Q: The target is importin-4 from Clupeocephala, possibly a single domain of it: MTEELELILSQLTQPDNAVIQQATVQLKQAFKDPAIIPALCAVMSGSQNPQIRQSAAVMLRLRVKKHWKKINPNDRESLKTVVLQAFMQETEHTVQHSLSQLCAMMVKHETPDRWPDLLQLLNQATKSSNPHDRQVGLCC
The starting binder is: SEEEKFKIFKQSFKDIIERGKGSKNPHLDMATGLHKLLNIIKASGSKDPEVQRLYDFTDSQSNYFAEKYLEEELN

A model of the two together, with the target as the first chain:
């Protein structure tokens, strides 16, 4: 699934309407399977290609925006963990931005007490001398 | 001249948006049209600050329209 998903996501970067439309049809089919959420998480955190990591974060954000409650609870909890780990590890600015947008969208759906790891990260990040850690704190 | 390049690229941006408004898939056509404009600006080799700002804005708008198309199709 992840190799096939990476190919589909790479096709979305092409300035060709037919290629994008075909990839979008394949994504629509893939979104019918609940396994798409953990697959996107794996690509977001593990792909060697920063454009693909960024695209996975965008796909997750679009799903979270309108379908948060349709994501099963175990995958919602896993997504909270993965997005924070990916954000802290990420070095590419475009990917960091997309991850921050995903995190912000998830915050809109979640009460603060349901995401204690985010609160801990924000507290630690504001106290860090590391510029990357402080930037993470400001984006959330 | 760099001023003439800027005016041509800016007009190309406006033309792409206007043509997209009348198309079957407006956001898709705007996204791919703007992406092709980015390639043209890059190929020009311009280092002019105004052209670079237009490049950055065009990139932002291309991504915005691409996301709008995907949101329409997937959600």
């Amino acid at each position: 699934m992840t190799e096939e998903l990476e190919l589909i996501l790479s096709q979305l970067t092409q300035p060709d309407n037919a290629v994008i439309q075909q990839a979008t049809v394949q994504l629509k089919q893939a979104f019918k399977d609940p396994a798409i959420i953990p697959a996107l998480c794996a690509v977001m955190s593990g792909s060697q290609n920063p454009q693909i990591r960024q695209s996975a974060a965008v796909m997750l954000r679009l799903r979270v925006k309108k379908h948060w409650k349709k994501i099963n609870p175990n995958d919602r909890e896993s997504l909270k963990t993965v997005v924070l780990q990916a954000f802290m590890q990420e070095t590419e600015h475009t990917v960091q931005h997309s991850l921050s947008q995903l995190c912000a969208m998830m915050v809109k759906h979640e009460t603060p007490d349901r995401w204690p790891d985010l609160l801990q990260l924000l507290n630690q990040a504001t106290k860090s001398s590391n510029p990357h850690d402080r930037q993470v704190g400001l984006c959330c | 001249s760099e001023e003439e390049k800027f005016k041509i690229f800016k007009q190309s941006f406006k033309d792409i948006i206007e043509r997209g408004k009348g198309s079957k898939n407006p956001h898709l056509d705007m996204a791919t049209g703007l992406h092709k404009l980015l390639n043209i600006i890059k190929a020009s080799g311009s280092k002019d600050p105004e052209v670079q700002r237009l490049y950055d804005f065009t990139d932002s708008q291309s991504n915005y329209f691409a996301e709008k198309y995907l949101e329409e199709e997937l959600n």
Where do they meet?

A: The site is mostly helical, running from the target's Leu12 to Phe31 and from Val58 to His67, with Gln14 and Pro15 in a loop. The binder's second helix lies by the target's Pro15, Asn17, Ile20 and Gln21, and its third reaches across both stretches. All structures and binding outcomes here are computed, not measured in the lab.

Q: Is the binder change L28A/L74M enhancing, neutral or detrimental for affinity?

A: Strongly detrimental, as predicted against the starting design. Binder Leu28 rests against the target's Asn17, Ile20 and Gln21, whereas the small alanine only grazes Asn17. Met74 keeps the leucine's contacts with the target's Leu27, Lys28 and Phe31. The space left at position 28 is the likelier cause, though neither change appears alone.

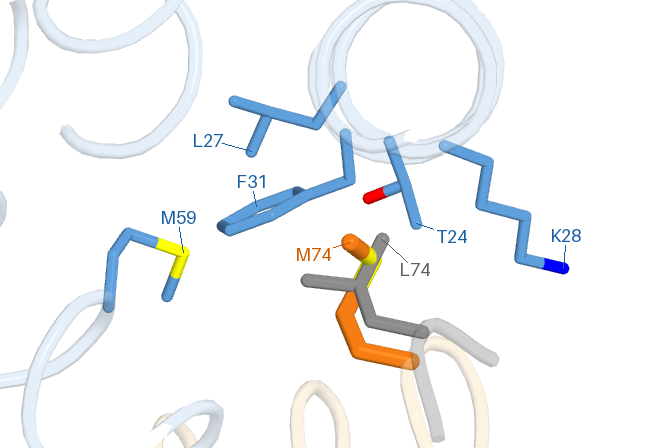
L74M beside the target's Leu27, Lys28 and Phe31, with the old side chain gray, the new one orange and target residues blue. In every panel, a dashed line is a polar contact in that particular model; some don't hold up in repeat predictions, and the text doesn't count them.

Q: Will E50R/A66F let the binder engage the target more strongly?

A: Yes, more strongly, the prediction says. Binder Ala66 has no lasting contact, but a phenylalanine there reaches the target's Leu12 and Ile20. Position 50 stays off the interface as either residue, so the gain plausibly comes from the ring covering that hydrophobic patch. Binder Tyr69 also gains a hydrogen bond to the target's Thr24. Both changes carry forward in the running best.

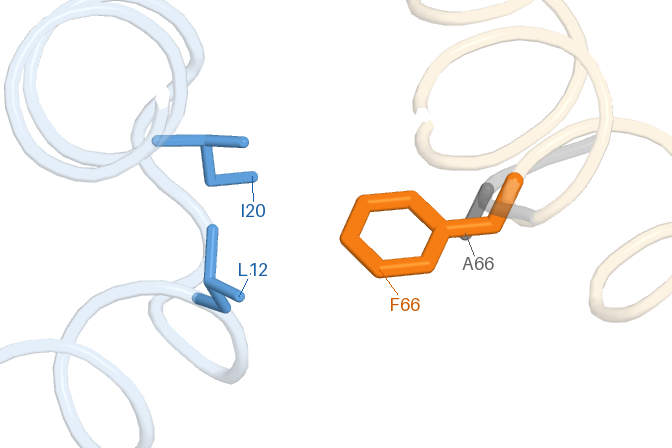
A66F with the target's Leu12 and Ile20.

Q: Describe how affinity responds to E67K/E71L.

A: Predicted affinity falls sharply. Binder Glu67 forms a salt bridge with the target's Arg61, and lysine puts a positive charge beside that arginine instead. Leu71 still touches the target's Leu62 but cannot pair with Lys65 as the glutamate does. This basic patch seems to want an acidic partner somewhere.

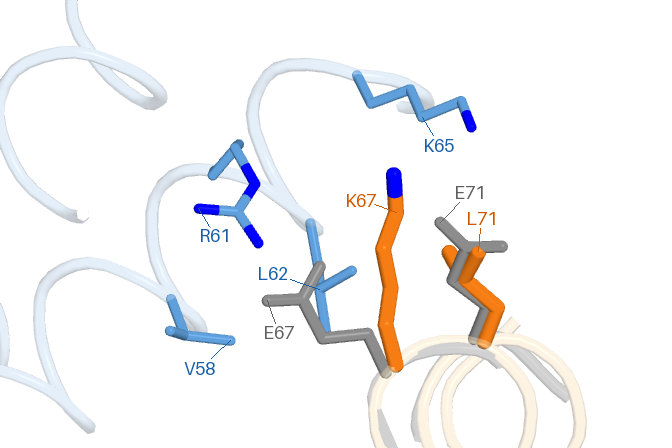
E67K/E71L with the target's Val58, Arg61, Leu62 and Lys65.

Q: Give a verdict on E67Q/Y69F: tighter, looser or the same?

A: Much looser, as modelled. Binder Gln67 hydrogen-bonds to the target's Arg61, but without the charge for a salt bridge. Phe69 still lies against the target's Ile20 and Thr24, yet lacks the hydroxyl that lets tyrosine bond to Thr24. Each change is conservative in shape, and either polar loss could matter.

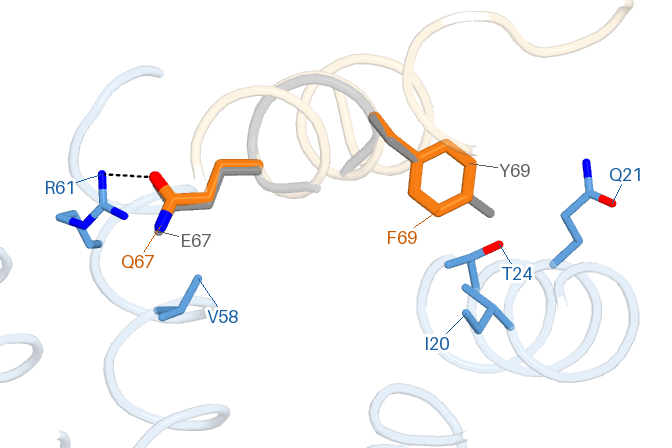
E67Q/Y69F with the target's Ile20, Thr24, Val58 and Arg61.

Q: Is I17Y/E71K worth making?

A: Not for binding; no real change is expected, so the running best stays. Binder position 17 is away from the target either way. Lys71 keeps the contact with the target's Leu62 but replaces the salt bridge to Lys65 with a like charge. That bridge looks dispensable, unless the second helix's renewed contacts with the target's Pro15 compensate. This points toward position 67 in the E67K/E71L result.

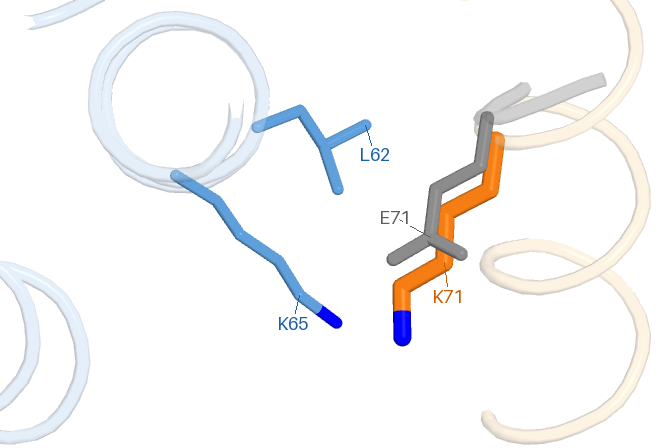
E71K with the target's Leu62 and Lys65.

Q: N25L/N75D: good idea or bad idea for binding?

A: Neither, really. Predicted binding holds steady. In a binder loop, Asn25 hydrogen-bonds to the target's Gln21, and leucine simply leans on it instead. At the binder's tip, Asp75 only brushes the target's Lys66 and His67, like the asparagine, so its charge probably finds little use.

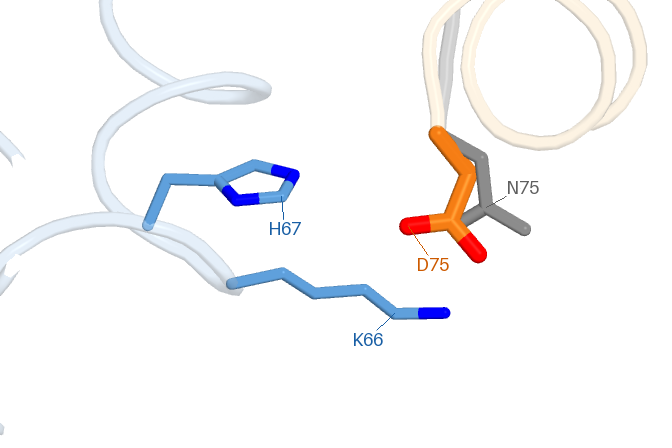
N75D with the target's Lys66 and His67.

Q: How would you classify the effect of N25T/N75H on affinity?

A: Neutral in the prediction. Binder Thr25 gives up the hydrogen bond and hardly reaches the target's Gln21, while His75 just skims the target's His67. Both positions appear to be tolerant edges of the interface, and the running best keeps its asparagines.

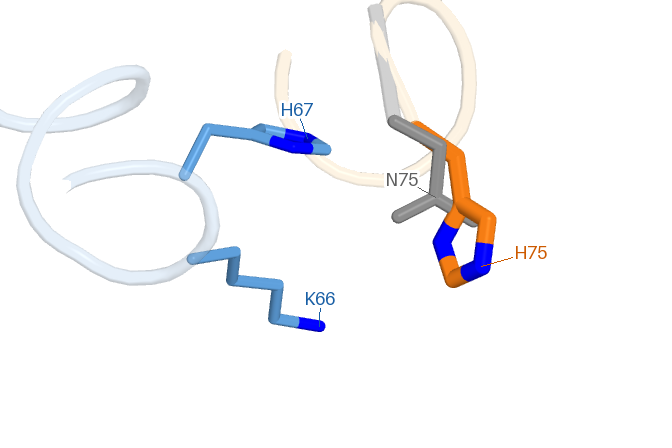
N75H with the target's Lys66 and His67.

Q: Does Y69L/L70I strengthen the binder's hold?

A: No, the predicted hold is far weaker. Binder Leu69 loses the tyrosine's contact and hydrogen bond with the target's Thr24 and scarcely meets Ile20. Neighbouring binder Phe66 loses Ile20 too. Ile70 keeps the leucine's contacts with the target's Met59 and Leu62 and adds Leu12, so the missing aromatic ring is the more natural suspect.

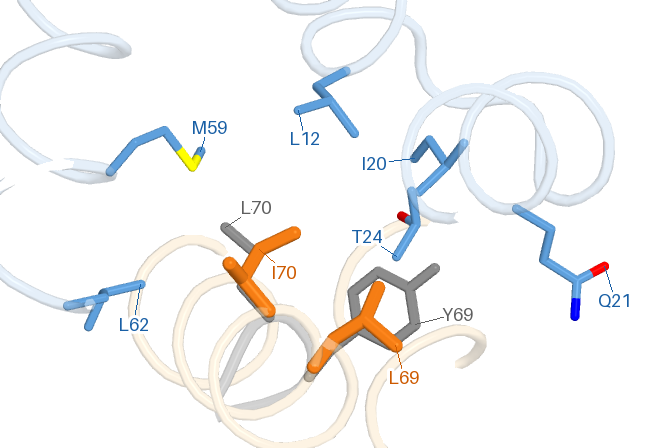
Y69L/L70I with the target's Leu12, Ile20, Thr24, Met59 and Leu62.

Q: What happens to affinity with D29K/L74P?

A: Predicted affinity drops steeply, and the binder shifts on the target. Binder Lys29 hydrogen-bonds to the target's Asn17, as the aspartate does. Pro74 retains only the target's Lys28, losing Leu27 and Phe31. Proline lacks a backbone NH and may distort the helix end, but the second helix also loses contacts with the target's Asn17 and Gln21, so the cause could be shared.

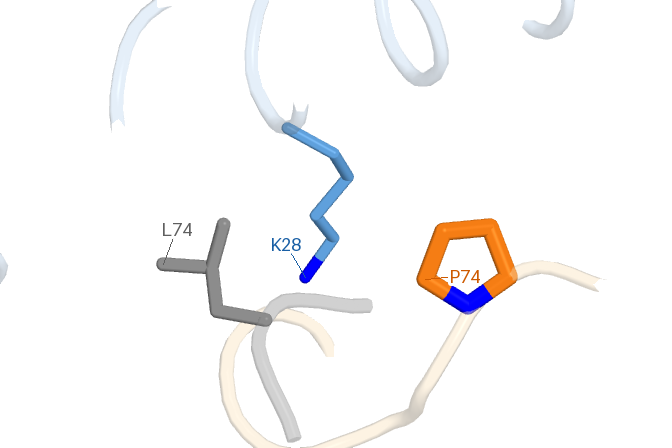
L74P with the target's Lys28, the two binders superimposed.

Q: Tighter, looser or the same with L28E/L74E?

A: Looser, by prediction, and the binder docks differently. Its Glu28 hydrogen-bonds to the target's Gln21, while Glu74 bonds to the target's Gln29 and forms a salt bridge with Lys32. These polar links apparently fail to make up for the leucines' packing against the target's Ile20, Leu27 and Phe31.

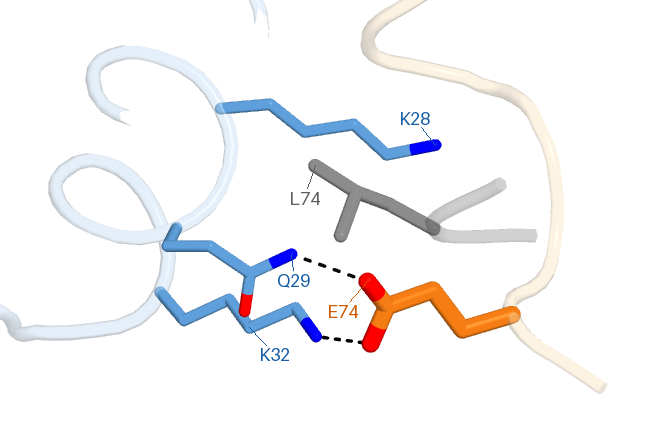
L74E with the target's Lys28, Gln29 and Lys32, the two binders superimposed.

Q: Would K36E/L74N be worthwhile?

A: Probably not; binding is predicted to fall a long way. This variant has no reliable placement on the target, so its contacts cannot be read. In the running best, binder Lys36 makes no lasting contact, while Leu74 meets the target's Leu27 and Phe31. A small polar asparagine would suit that greasy surface poorly, but this is only inference.

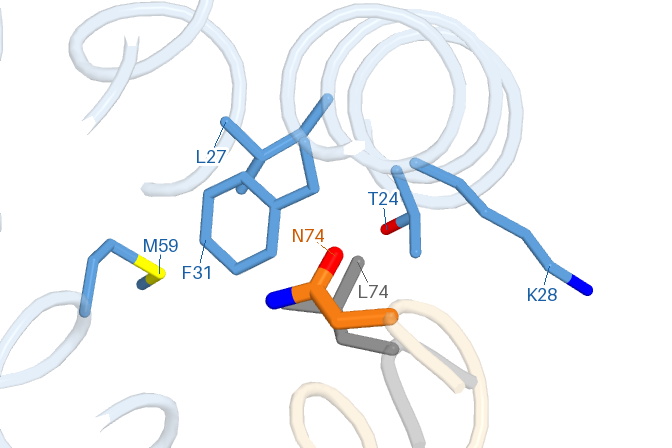
L74N overlaid on the earlier pose, with the target's Leu27, Lys28 and Phe31.

Q: Is F66T/Y69D a good or a bad move for binding?

A: A bad one; modelled binding drops heavily. Binder Thr66 only grazes the target's Leu12, and Asp69 hardly reaches Ile20 and makes no bond to Thr24. Binder Leu70 and Leu74 also lose the target's Leu62 and Phe31, respectively. Short polar side chains seem unable to cover the surface that the rings occupy.

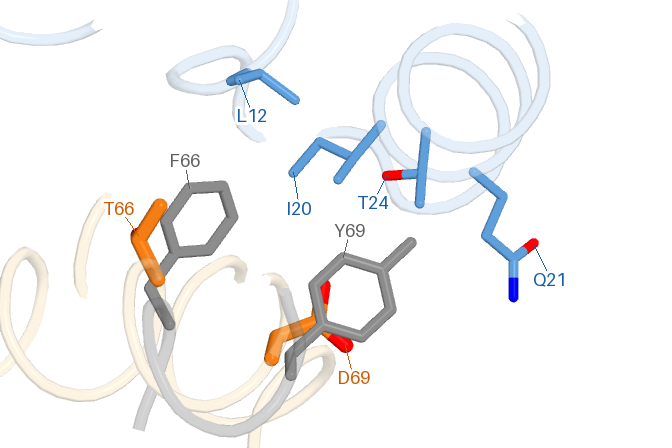
F66T/Y69D with the target's Leu12, Ile20 and Thr24.

Q: Classify I40E/E73I: enhancing, neutral or detrimental?

A: Predicted to be highly detrimental. Binder Ile73 touches the target's Lys28 where the glutamate touches Thr24, and binder Tyr69 loses the target's Ile20. Position 40 has no lasting target contact either way. These modest differences do not explain so large a drop; a charge at 40 might disturb the binder's own packing.

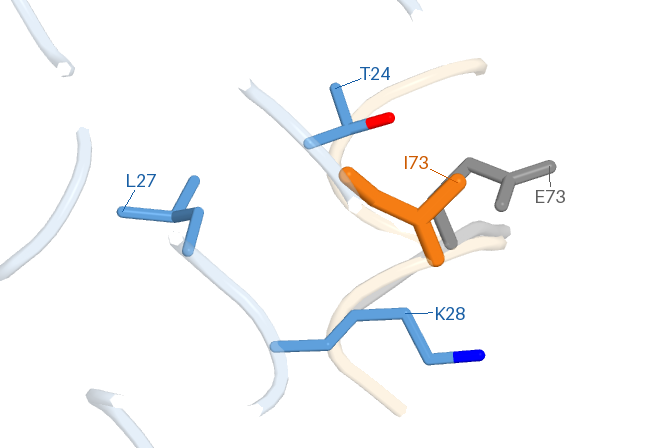
E73I with the target's Thr24, Leu27 and Lys28.

Q: Will the binder grip more strongly with E67N/L70E?

A: No, less strongly in the prediction, and it moves on the target. Binder Asn67 loses the salt bridge and only skims the target's Val58, Arg61 and Leu62. Glu70 still lies against the target's Met59 and Leu62, but brings a charge to nonpolar neighbours. Either could contribute.

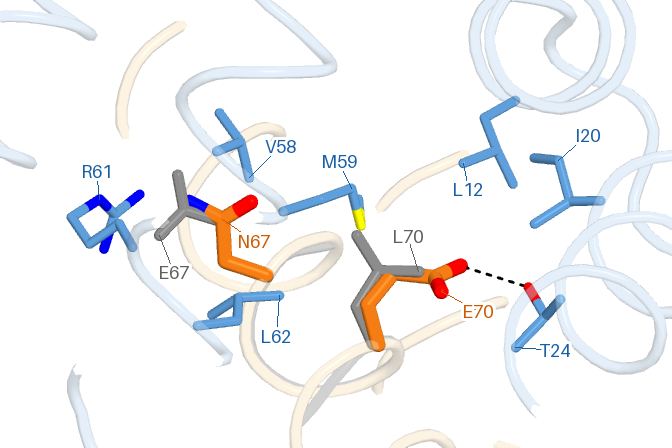
E67N/L70E with the target's Val58, Met59, Arg61 and Leu62.

Q: Describe the effect of T32S/H35R on affinity.

A: Predicted affinity rises. Binder His35 makes no lasting contact in the running best, whereas the longer arginine hydrogen-bonds to the backbone of the target's Leu12 and Gln14 and lies along Thr13 and Pro15. Its guanidinium group is well suited to exposed carbonyls where a helix ends. Ser32 keeps the threonine's bond to the target's Asn17 and touches Pro15.

Elsewhere, binder Lys36 meets the target's Pro15, and Glu73 forms a salt bridge with the target's Lys28. The gain belongs to the pair, and both changes join the running best.

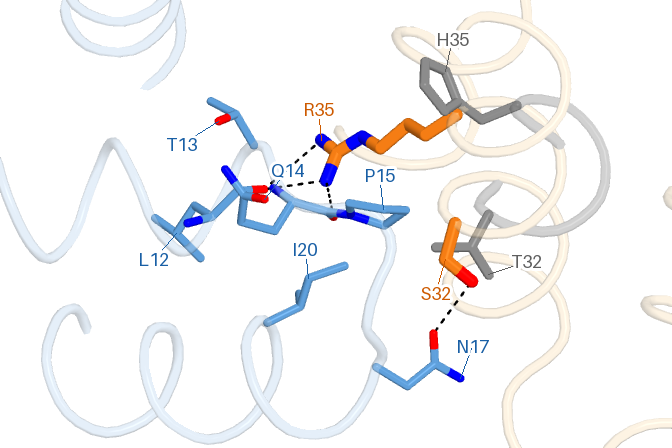
T32S/H35R with the target's Leu12, Thr13, Gln14, Pro15 and Asn17.

Q: What is the verdict on N25S/K36I?

A: Looser than the new running best, as computed. Binder Ser25 loses an already faint contact with the target's Gln21, and Ile36 only brushes Pro15, which the lysine's long chain rests against. Since position 25 tolerates leucine and threonine, position 36 is the likelier cause.

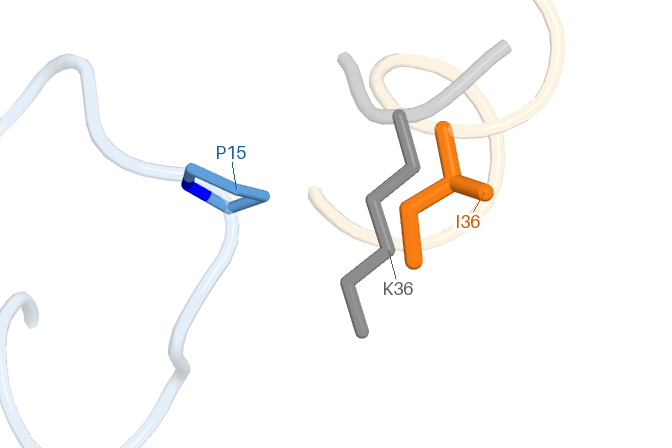
K36I with the target's Pro15.

Q: Is there a case for L28A/R35A?

A: Probably not; a large loss of binding is predicted. Binder Ala35 has none of the arginine's backbone bonds or packing, and Ala28 again only grazes the target's Asn17. Binder Phe66 also loses the target's Ile20. Trimming both seems to strip the second helix of much of its hold, though their shares cannot be separated.

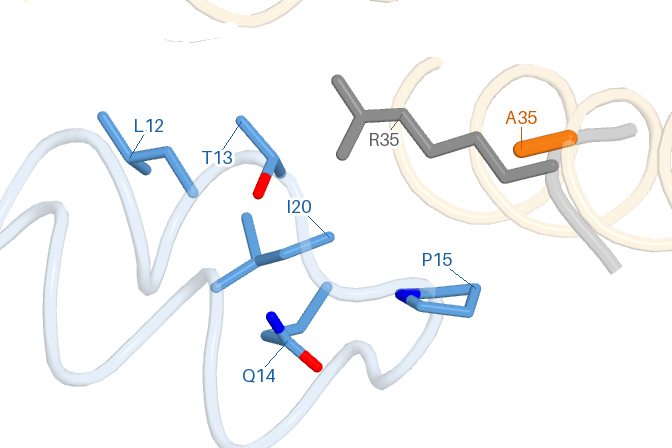
R35A with the target's Leu12, Thr13, Gln14 and Pro15.

Q: Good or bad for binding: L28M/S32D?

A: Bad; predicted binding falls far. Binder Met28 keeps the leucine's partners. Asp32 touches the target's Asn17 but loses the serine's hydrogen bond to it and the contact with Pro15. Binder Arg35 also loses its bonds to the target's backbone, perhaps because the acid one turn away diverts it.

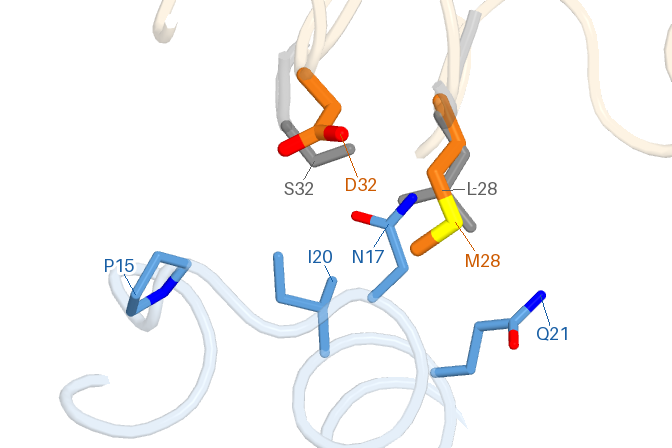
L28M/S32D with the target's Pro15, Asn17, Ile20 and Gln21.

Q: Does K36F/L74W count as enhancing, neutral or detrimental?

A: Markedly detrimental, according to the prediction. Binder Phe36 loses the target's Pro15. Trp74 touches more than the leucine does, adding the target's Thr24 and Leu27 and a hydrogen bond to Thr24's backbone. However, binder Glu73 loses the target's Thr24 and Lys28, and Arg35 loses its bond to Gln14. The bulky ring may gain contacts at its neighbours' expense.

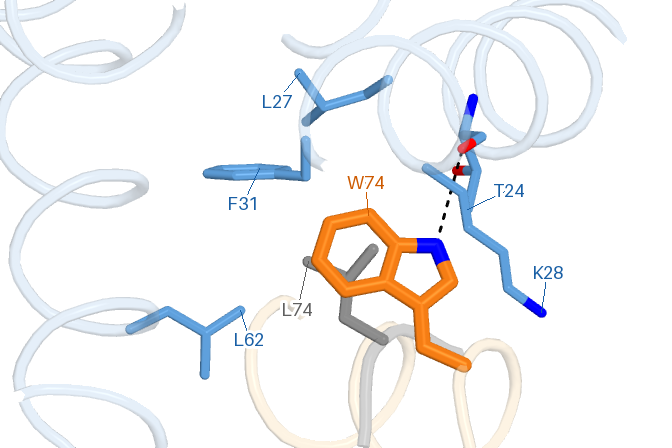
L74W with the target's Thr24, Leu27, Lys28 and Phe31.

Q: Which design comes out best overall?

A: The one carrying T32S/H35R/E50R/A66F, which has a confidently modelled interface and better predicted binding than the start: SEEEKFKIFKQSFKDIIERGKGSKNPHLDMASGLRKLLNIIKASGSKDPRVQRLYDFTDSQSNYFFEKYLEEELN

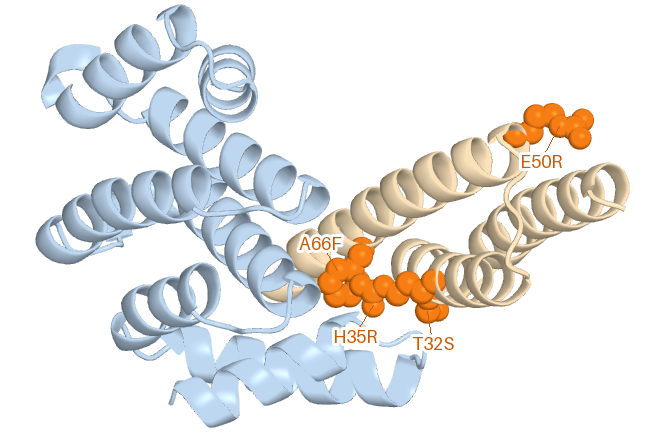
The final complex, with the target pale blue, the binder pale orange and side chains that differ from the start as orange spheres.

Q: What does this target want from a binder?

A: The predictions favor hydrophobic coverage bordered by well-placed polar groups, though paired changes leave each residue's share uncertain. On the binder's third helix, that means Phe66 over the target's Leu12 and Ile20, and Tyr69 against Ile20 with a hydrogen bond to Thr24. Binder Leu70 suits the target's Met59 and Leu62, and Leu74 suits Phe31. Binder Glu67 pairs with the target's Arg61 and Glu73 with Lys28, while Glu71's salt bridge appears less important.

On the second helix, they favor Leu28 against the target's Ile20 and Gln21, a small hydroxyl-bearing residue at 32 for Asn17, Arg35 reaching the backbone of Leu12 and Gln14, and Lys36 beside Pro15. Binder positions 17, 25 and 75 look more permissive.

They argue against shrinking Leu28 or the aromatic rings, removing the charge at 67, and putting acids at 28, 32, 70 or 74. Every variant that replaces Leu74 fares worse, even with added contacts, so a new contact is best judged alongside whatever its neighbours lose.